A binder at this site has to cover nonpolar side chains on a helix and its neighboring strands while accommodating the charged groups around them. Burying the former is generally favorable, but taking water from a charge is costly unless a partner replaces it. The target is an archease domain-containing protein from Thermosipho, and the binder is a nanobody.

Target sequence: MYREIDHTADIAFEIVNDTFLGLLEDILKIIHDTYKVENINCNIAKVQEYDIKENEDGVFDIVNDWIAAIELGYFPVKIEKDKKYKTTFCSYSKIEGETFKALTYHNLKIEKKANKLSIKVVFDI

Starting nanobody: QLQLVESGGGLVQAGGSMRLSCAASRNISKYIMGWHRQAPGKQRELVAKIKGAFDKKADSVKGRFTISRDNTKNTVYLQMNSLKVEDTAVYYCAASLADSDEEYWGQGTQVTVSS

Modelled complex:
């Protein structure tokens, strides 16, 4: 006798927005709402530019750069688009609670419906 | 398969400086690169990590060690200044991707700091 077991170390969100930038802003808000970050100091700040396509690979690359930067002591506070996508990072003193290991690539897909973009994002924890 | 080869270790007097290099067999721009060390009888510990423009160092080496990289040479460096006897260890280069459980390790290079 055997059965499938639930072994999820994952958390998933469904996001709907008008623009690709809007999808990224909502993912950043998920990170802000999930990570309990103390003493964010934007006097110690860095900007990262991204040369990406507005597709699933772009989301994957940017969001996983955010997660890596957090591990290295810098918290993403703003995503914006000029010619390129840019994230502003600020230093922080510590993080409490749950954090993400990565955004997974499996089943990552942007769908268009009625002038809206949607994406399902799954994070490993 | 990413291969990592450390070099630059050896014997140095306390207060001295030494630079370790880690040559990678392919492009490292997407990897989190790091240096770890293991002193005799102790567990391996993180010394420093780098990805892109971001780096982090263990408290015990802040102000003394600097991690850097040269993506055109697929090489990561550890500049060690103001060396102390307690910095004596085998130093290992490591690489990982945020979205993978895979870790790659070099063979290690011995650093011995004499008083």
């Amino acid at each position: 006798m055997y059965r499938e077991i639930d072994h999820t170390a994952d958390i998933a969100f469904e996001i709907v927005n008008d623009t690709f930038l809007g999808l990224l802003e909502d993912i950043l808000k998920i990170i802000h709402d999930t990570y309990k970050v103390e003493n964010i100091n934007c006097n110690i700040a860095k900007v990262q530019e991204y040369d990406i396509k507005e597709n699933e690979d772009g989301v994957f690359d940017i969001v996983n750069d955010w997660i890596a930067a957090i591990e290295l002591g810098y918290f993403p506070v703003k995503i914006e688009k000029d010619k390129k996508y840019k994230t502003t990072f600020c230093s922080y003193s510590k993080i409490e609670g749950e954090t993400f290991k990565a955004l997974t690539y499996h089943n990552l897909k942007i769908e268009k419906k009625a002038n809206k973009l949607s994406i399902k994002v799954v994070f490993d924890i | 398969q990413l291969q990592l080869v450390e070099s630059g270790g050896g014997l140095v007097q306390a207060g001295g400086s030494m630079r370790l290099s880690c040559a990678a067999s392919r492009n490292i721009s997407k990897y989190i690169m790091g240096w770890h060390r293991q002193a005799p009888g102790k567990q391996r510990e993180l010394v420093a990590k780098i990805k892109g423009a971001f780096d982090k160092k263990a408290d015990s080496v802040k102000g003394r060690f600097t991690i850097s990289r040269d993506n055109t040479k697929n090489t990561v460096y550890l500049q060690m200044n103001s060396l102390k006897v307690e910095d004596t260890a085998v130093y290992y280069c490591a690489a990982s991707l945020a979205d993978s459980d895979e870790e790659y390790w070099g063979q290690g290079t011995q650093v011995t700091v004499s008083s």

All structures here are predicted, and the changes in binding are a model's assessment of them, with nothing measured. Residues are numbered sequentially along each chain, without an antibody numbering scheme.

The starting design leans on CDR2. Its K49 and K51 form salt bridges with target E71 and D65, respectively, and its F54 sits among target K46, A69, L72, Y74 and F89. Each step modifies the working design, meaning the best variant up to that point.

## Step 1: positions 51 and 53

With K51->Y and A53->R in place, predicted binding is stronger than for the starting design. In CDR2, Y51 trades the salt bridge to target D65 for a hydrogen bond and lies against D65, A68 and L72. Binder R53 loses alanine's backbone hydrogen bond to target K46 and only grazes K46, V47 and Q48. Broader helix coverage may explain the gain, though neither substitution is tested alone. Both carry forward.

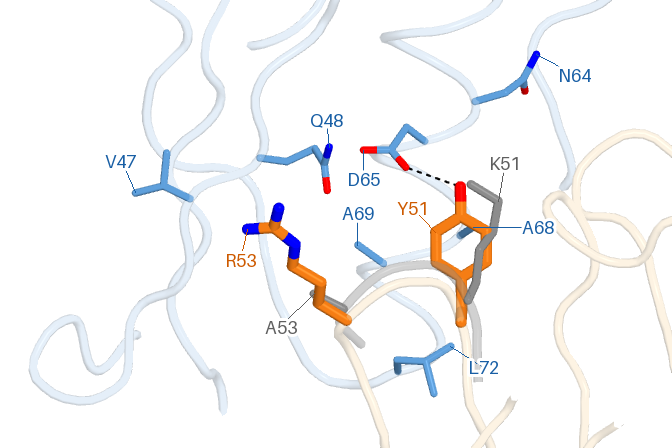
K51->Y and A53->R, with old side chains gray, new ones orange and target residues, including Q48, D65, A68 and L72, blue. Here and below, any dashes link polar atoms that lie close in one sampled model; the description keeps to bonds found in a majority of the models.

## Step 2: positions 32 and 49

Upon I32->Q and K49->Q, the complex is predicted to form far less readily. I32 in CDR1 rests on target A68 and L72, while binder K49 pairs with target E71. The variant cannot be placed reliably, but glutamine plausibly offers too little nonpolar surface at one position and lacks the charge at the other. Neither is kept.

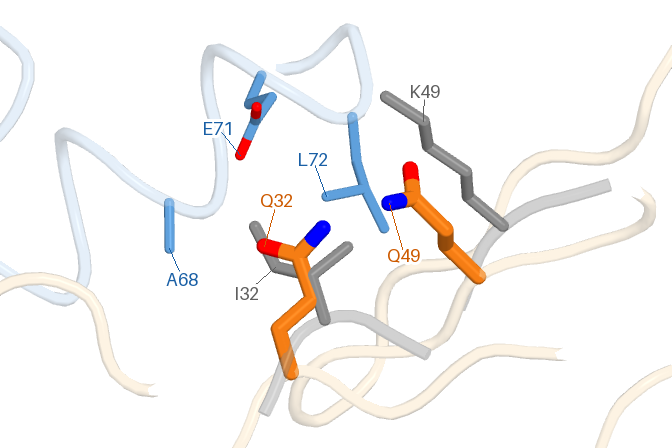
I32->Q and K49->Q beside target A68, E71 and L72.

## Step 3: positions 54 and 99

Consider F54->M with D99->Y. The pair helps predicted binding and joins the working design. M54 reaches the same target residues as phenylalanine, while Y99 in CDR3 keeps target F60 and adds N64. Elsewhere, binder K49 gains packing against target E71, and the backbone of binder R53 hydrogen-bonds to target K46. The benefit may be spread over these additions.

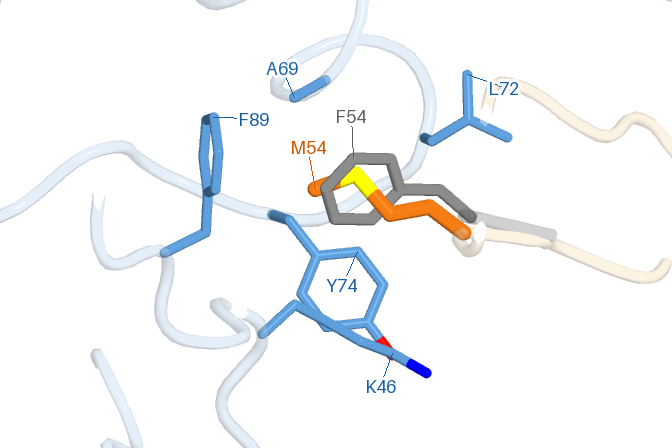
F54->M among target K46, A69, L72, Y74 and F89.

## Step 4: positions 55 and 99

The modeled complex suggests that D55->I and Y99->D loosen binding. Position 55 in CDR2 only brushes target L72 and Y74 with either side chain. D99 keeps target F60 but loses N64, and the contacts just gained by binder K49 and R53 disappear. That points tentatively to position 99, and the working design stands.

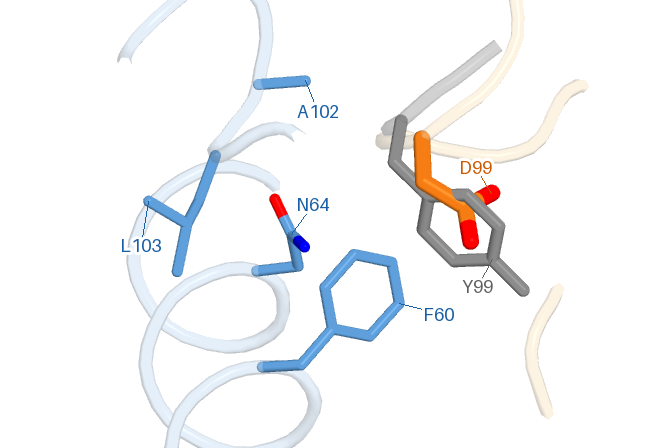
Y99->D near target F60, N64, A102 and L103.

## Step 5: positions 51 and 98

Carrying Y51->Q and A98->Y, the nanobody is expected to bind far more weakly than the working design. Y51 hydrogen-bonds to target D65, and both it and A98 in CDR3 touch target A68. No dependable pose emerges, so lost ring packing and crowding by the new tyrosine are only possibilities. Both substitutions are dropped.

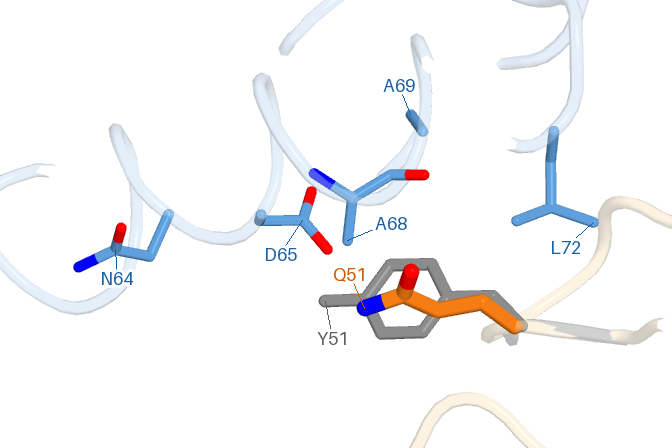
Y51->Q overlaid on the earlier design's pose, with target D65, A68 and L72.

## Step 6: positions 51, 54 and 99

With Y51->K, M54->I and Y99->F in place, computed binding is far weaker, and the set is discarded. The old residues meet target D65, the patch around Y74 and F89, and F60 and N64, respectively; the new arrangement is uncertain. Isoleucine branches near the backbone and may fit the patch poorly, but its effect cannot be separated from the others.

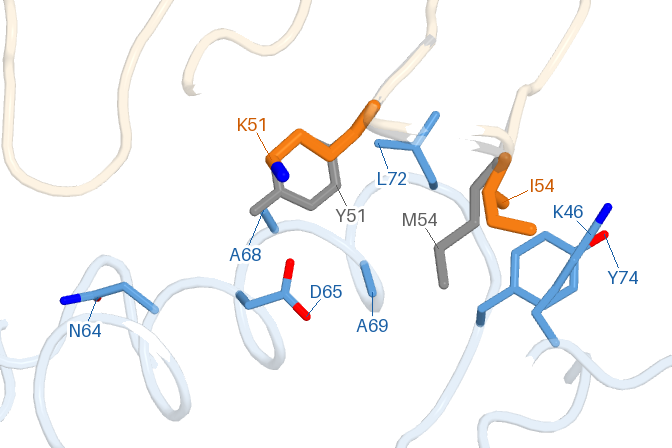
M54->I and Y51->K superimposed on the earlier pose, near target K46, D65, L72 and Y74.

## Step 7: positions 32, 49 and 50

Upon I32->W, K49->R and I50->L, the modeled complex forms much less readily. Binder I32 and K49 sit against target E71 and L72, with the lysine bonding to both the side chain and backbone of E71. Binder I50 is peripheral. Larger residues may crowd the helix, although there is no reliable structure to show it. None is retained.

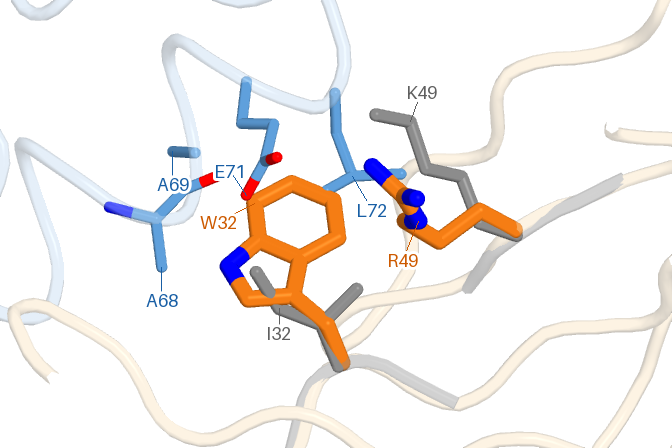
I32->W and K49->R placed on the earlier pose, beside target A68, A69, E71 and L72.

## Step 8: positions 51, 54 and 56

Next come Y51->K, M54->F and K56->V. Together they help predicted binding greatly, and all enter the working design. The pose shifts, and K51 forms a salt bridge with target E71 in place of tyrosine's hydrogen bond to D65. F54 keeps methionine's partners and adds target Q48. V56 covers target Y74 as well as L72, which lysine already touched.

Unchanged residues also find new partners. Binder R53 now lies against target Y50 and D65 and hydrogen-bonds to the backbone of target E49. Binder K49 gives up its bridge to target E71, binder I32 leaves target A68, and binder Y99 now meets target K101. Since K51 and F54 are also in the starting design, their value probably depends on the surrounding residues and this pose.

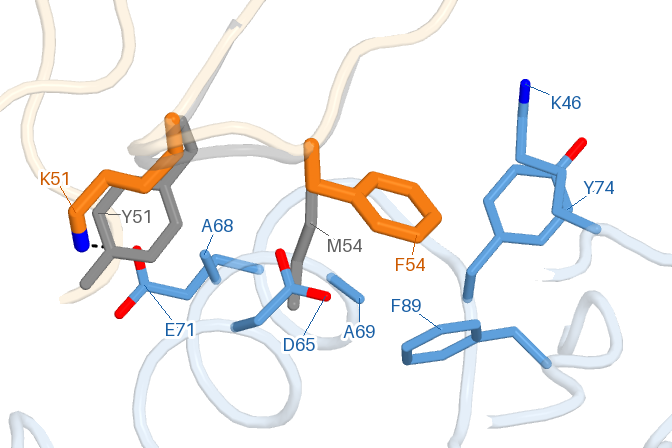
M54->F and Y51->K, with the old binder laid onto the new pose, near target K46, E71, Y74 and F89.

## Step 9: positions 51 and 53

The model suggests that K51->H and R53->Y loosen binding sharply, so neither stays. H51 remains against target A68 and L72 but makes no salt bridge to E71, consistent with a mostly neutral histidine. Y53 merely skims target Q48, abandoning arginine's contacts with E49, Y50 and D65. Either loss could matter.

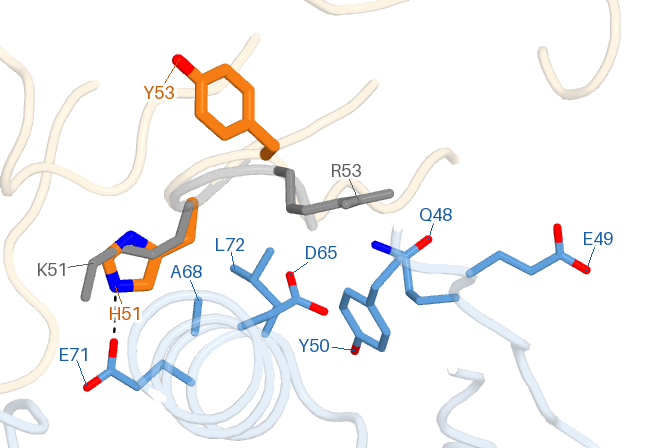
K51->H and R53->Y with target Q48, E49, Y50, D65 and E71.

## Step 10: positions 32, 53 and 99

Carrying I32->R, R53->K and Y99->F, the nanobody is predicted to be a much weaker binder and is set aside. Its placement is unresolved. Judging from the old contacts, R32 would bring charge beside target L72, K53 might miss the target E49 backbone, and F99 would remove a hydroxyl near target K101.

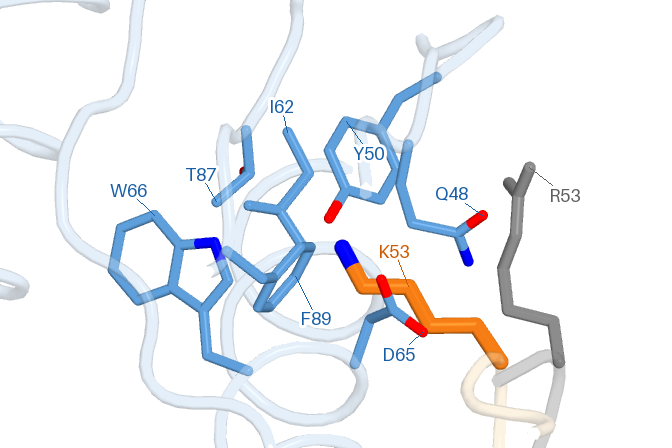
R53->K mapped onto the earlier pose, near target Q48, Y50, D65 and W66.

## Step 11: positions 54 and 98

With F54->L and A98->K in place, modeled binding is far weaker, and the working design is unchanged. L54 loses target L72 and Y74, suggesting that it cannot span the patch as the ring does. K98 touches target E71, as alanine does, without forming a salt bridge. Binder R53 and Y99 pick up other contacts but lose target E49 and K101, respectively.

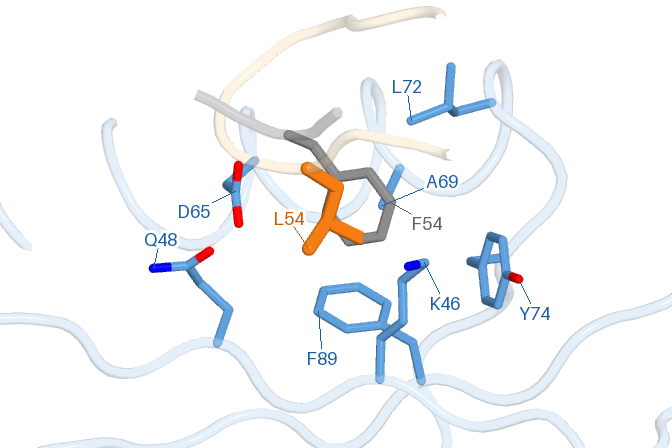
F54->L amid target K46, Q48, A69, L72, Y74 and F89.

## Step 12: positions 56 and 99

Upon V56->G and Y99->N, the complex is expected to form far less readily. Valine covers target L72 and Y74, and tyrosine lies against target K101. The model settles on no trustworthy arrangement for the replacements. Both remove packing surface, and glycine may also make CDR2 more flexible. Neither carries forward.

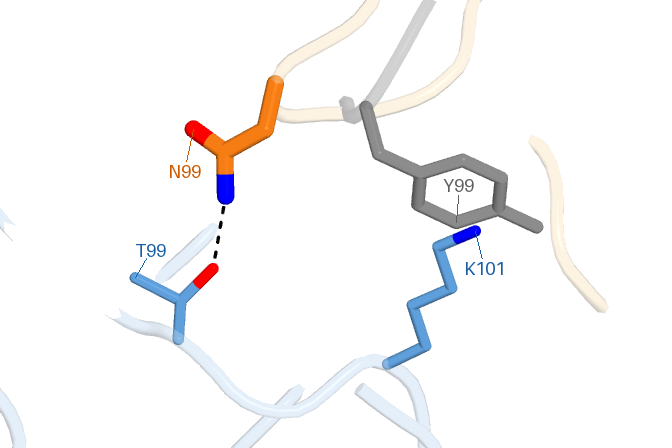
Y99->N beside target T99 and K101.

## Step 13: positions 51 and 98

Take K51->R with A98->V. The pair hurts predicted binding badly and is dropped. The local contacts do not explain this: R51 keeps lysine's packing and salt bridge to target E71, and V98 still touches E71. Binder R53, however, loses target E49 and Y50, so the added bulk may act indirectly.

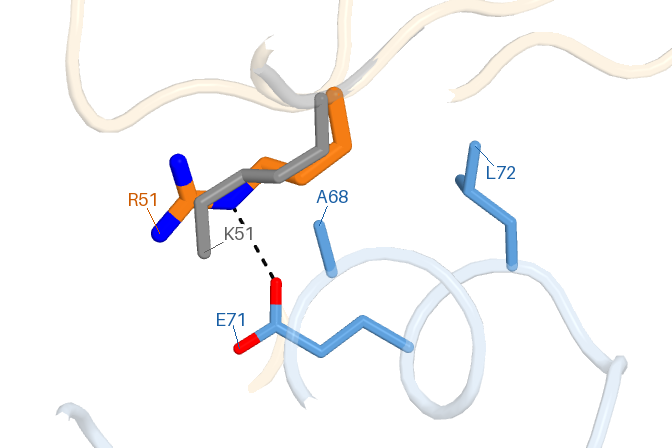
K51->R against target A68, E71 and L72.

## Step 14: positions 54 and 55

The modeled complex suggests that F54->Y and D55->T greatly loosen binding. Y54 gains a hydrogen bond to target D65 but leaves K46 and Q48, while the backbone hydrogen bond from binder position 55 moves from target K46 to Y74. Binder R53 gains a salt bridge with target D65 but loses E49 and Y50, and binder V56 loses target Y74. The new polar bonds apparently fail to repay these losses, and the pair is not kept.

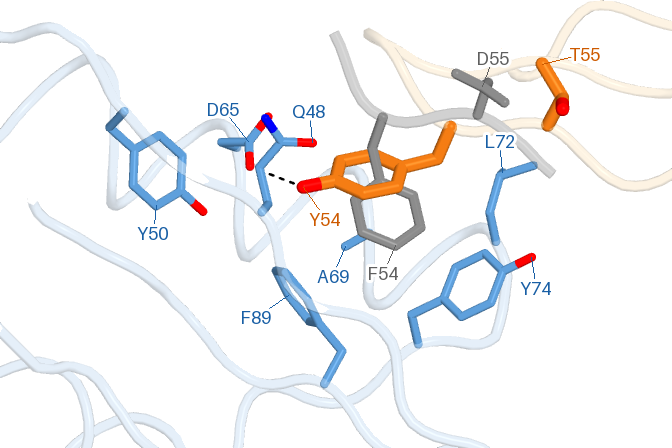
F54->Y and D55->T with target Q48, Y50, D65, Y74 and F89.

## Step 15: positions 32 and 99

Carrying I32->M and Y99->E, the nanobody is predicted to bind much more weakly. M32 keeps target L72 but loses E71. E99 still lies against target K101 and adds a salt bridge to it. That ion pair may earn little once the cost of shedding water is paid, though the methionine could also be responsible. The working design stands.

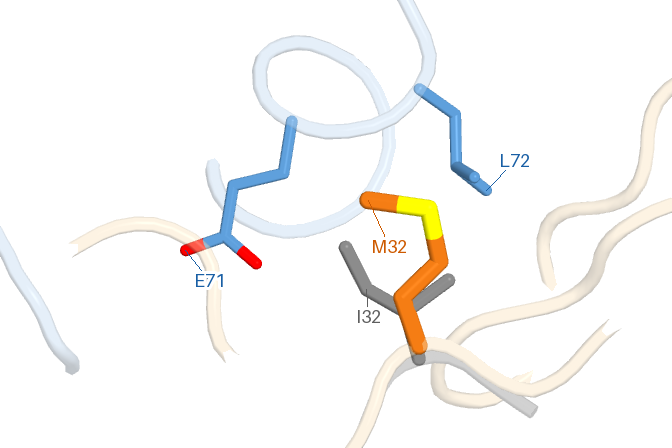
I32->M next to target E71 and L72.

## Step 16: positions 51 and 99

With K51->R and Y99->D in place, computed binding is far weaker, and both are discarded. R51 preserves the bridge to target E71, while D99 replaces packing against target K101 with a salt bridge. As in step 13, binder R53 loses target E49 and Y50, which suggests that arginine at 51 disturbs its neighbor.

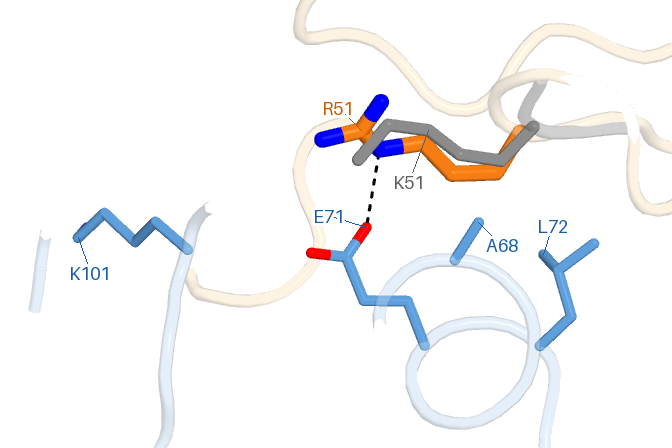
K51->R with target A68, E71, L72 and K101.

## Step 17: positions 51, 53 and 99

Upon K51->R, R53->K and Y99->D, the predicted complex forms much less readily. R51 and D99 bridge to target E71 and K101 as in step 16. K53 makes only glancing contact with target Q48 and D65, so positive charge alone does not seem to secure the E49 backbone in this setting. None is adopted.

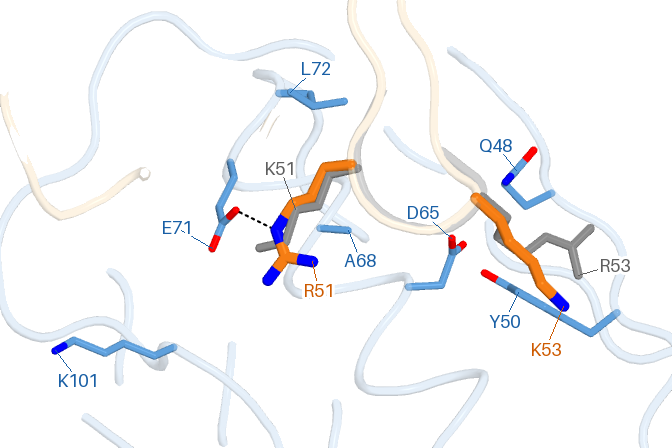
K51->R and R53->K near target Q48, Y50, D65 and E71.

## Step 18: positions 50 and 53

Now consider I50->V and R53->A. They hurt predicted binding severely and are not retained. Binder position 50 hardly reaches target L72 either way. A53 exchanges arginine's contacts for a backbone hydrogen bond to target K46, and the pose shifts: binder K51 returns from target E71 to D65, and binder Y99 meets target F60 again. The resemblance to the starting interface suggests that R53 helps hold the newer pose.

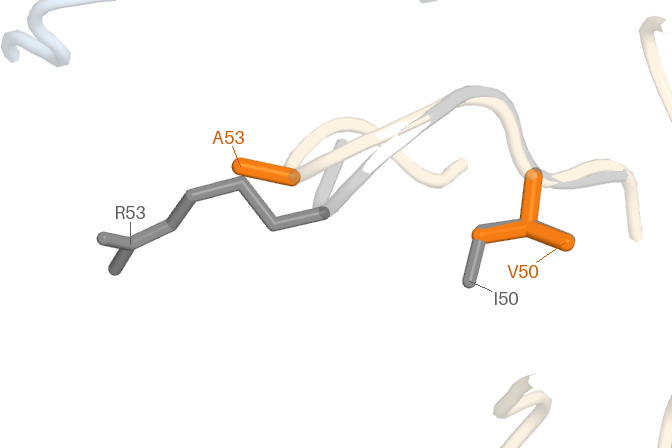
R53->A and I50->V, with the old binder superimposed on the new pose.

## Step 19: positions 49 and 56

The model suggests that K49->Y and V56->M loosen binding greatly, so the working design stays. Y49 touches target L72 as lysine does. M56 keeps target Y74 but loses L72, and binder F54 loses target Q48. Compact valine may fit here better than methionine, though these modest contact changes do not fully explain so large a drop.

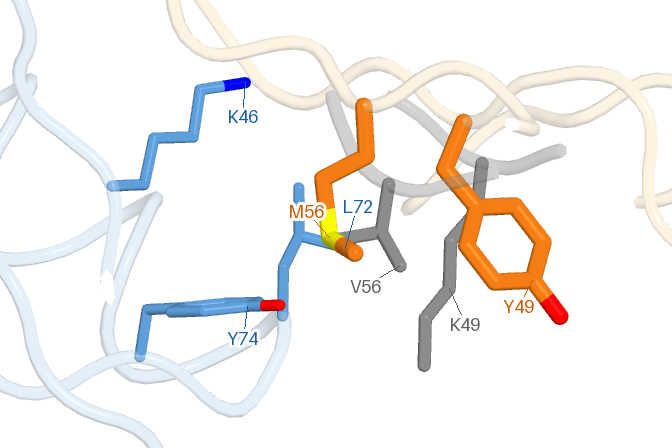
V56->M and K49->Y beside target K46, L72 and Y74.

## What the predictions favor

The best design overall comes from step 8 and is predicted to bind far more strongly than the start, with a confidently modeled interface. Its net substitutions are A53->R, K56->V and D99->Y.

Final nanobody: QLQLVESGGGLVQAGGSMRLSCAASRNISKYIMGWHRQAPGKQRELVAKIKGRFDVKADSVKGRFTISRDNTKNTVYLQMNSLKVEDTAVYYCAASLAYSDEEYWGQGTQVTVSS

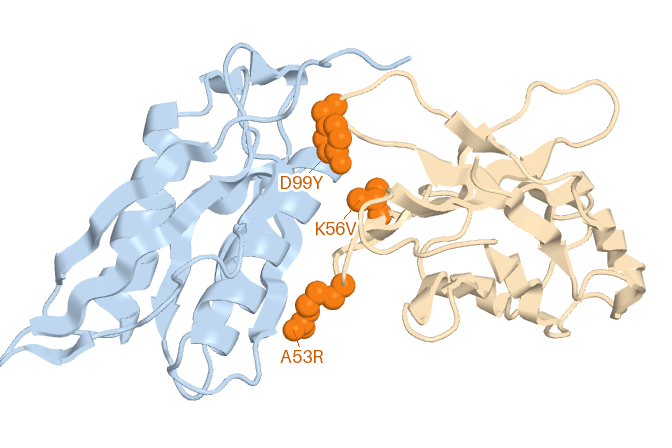
The whole final complex, with the target pale blue, the binder pale orange and side chains that differ from the start as orange spheres.

The predictions favor an interface carried by CDR2. Phenylalanine at binder position 54 spans the patch around target A69, L72, Y74 and F89, while compact nonpolar side chains at binder positions 32 and 56 help cover target L72, together with binder K49. Around that patch, the favored partners are lysine at 51 for target E71 and arginine at 53 for target Y50, D65 and the E49 backbone. In CDR3, the preference is for a small residue at 98 and tyrosine at 99.

The predictions disfavor variants with polar or bulky residues at 32, larger residues at 98, or acids at 99, even when these form a salt bridge. In the final pose, conservative changes such as K51->R, R53->K, F54->Y and F54->L also appear only in designs with much weaker predicted binding, each lacking the hydrogen bond to the target E49 backbone. Because every step combines substitutions, these preferences are best read as belonging to the set of residues together.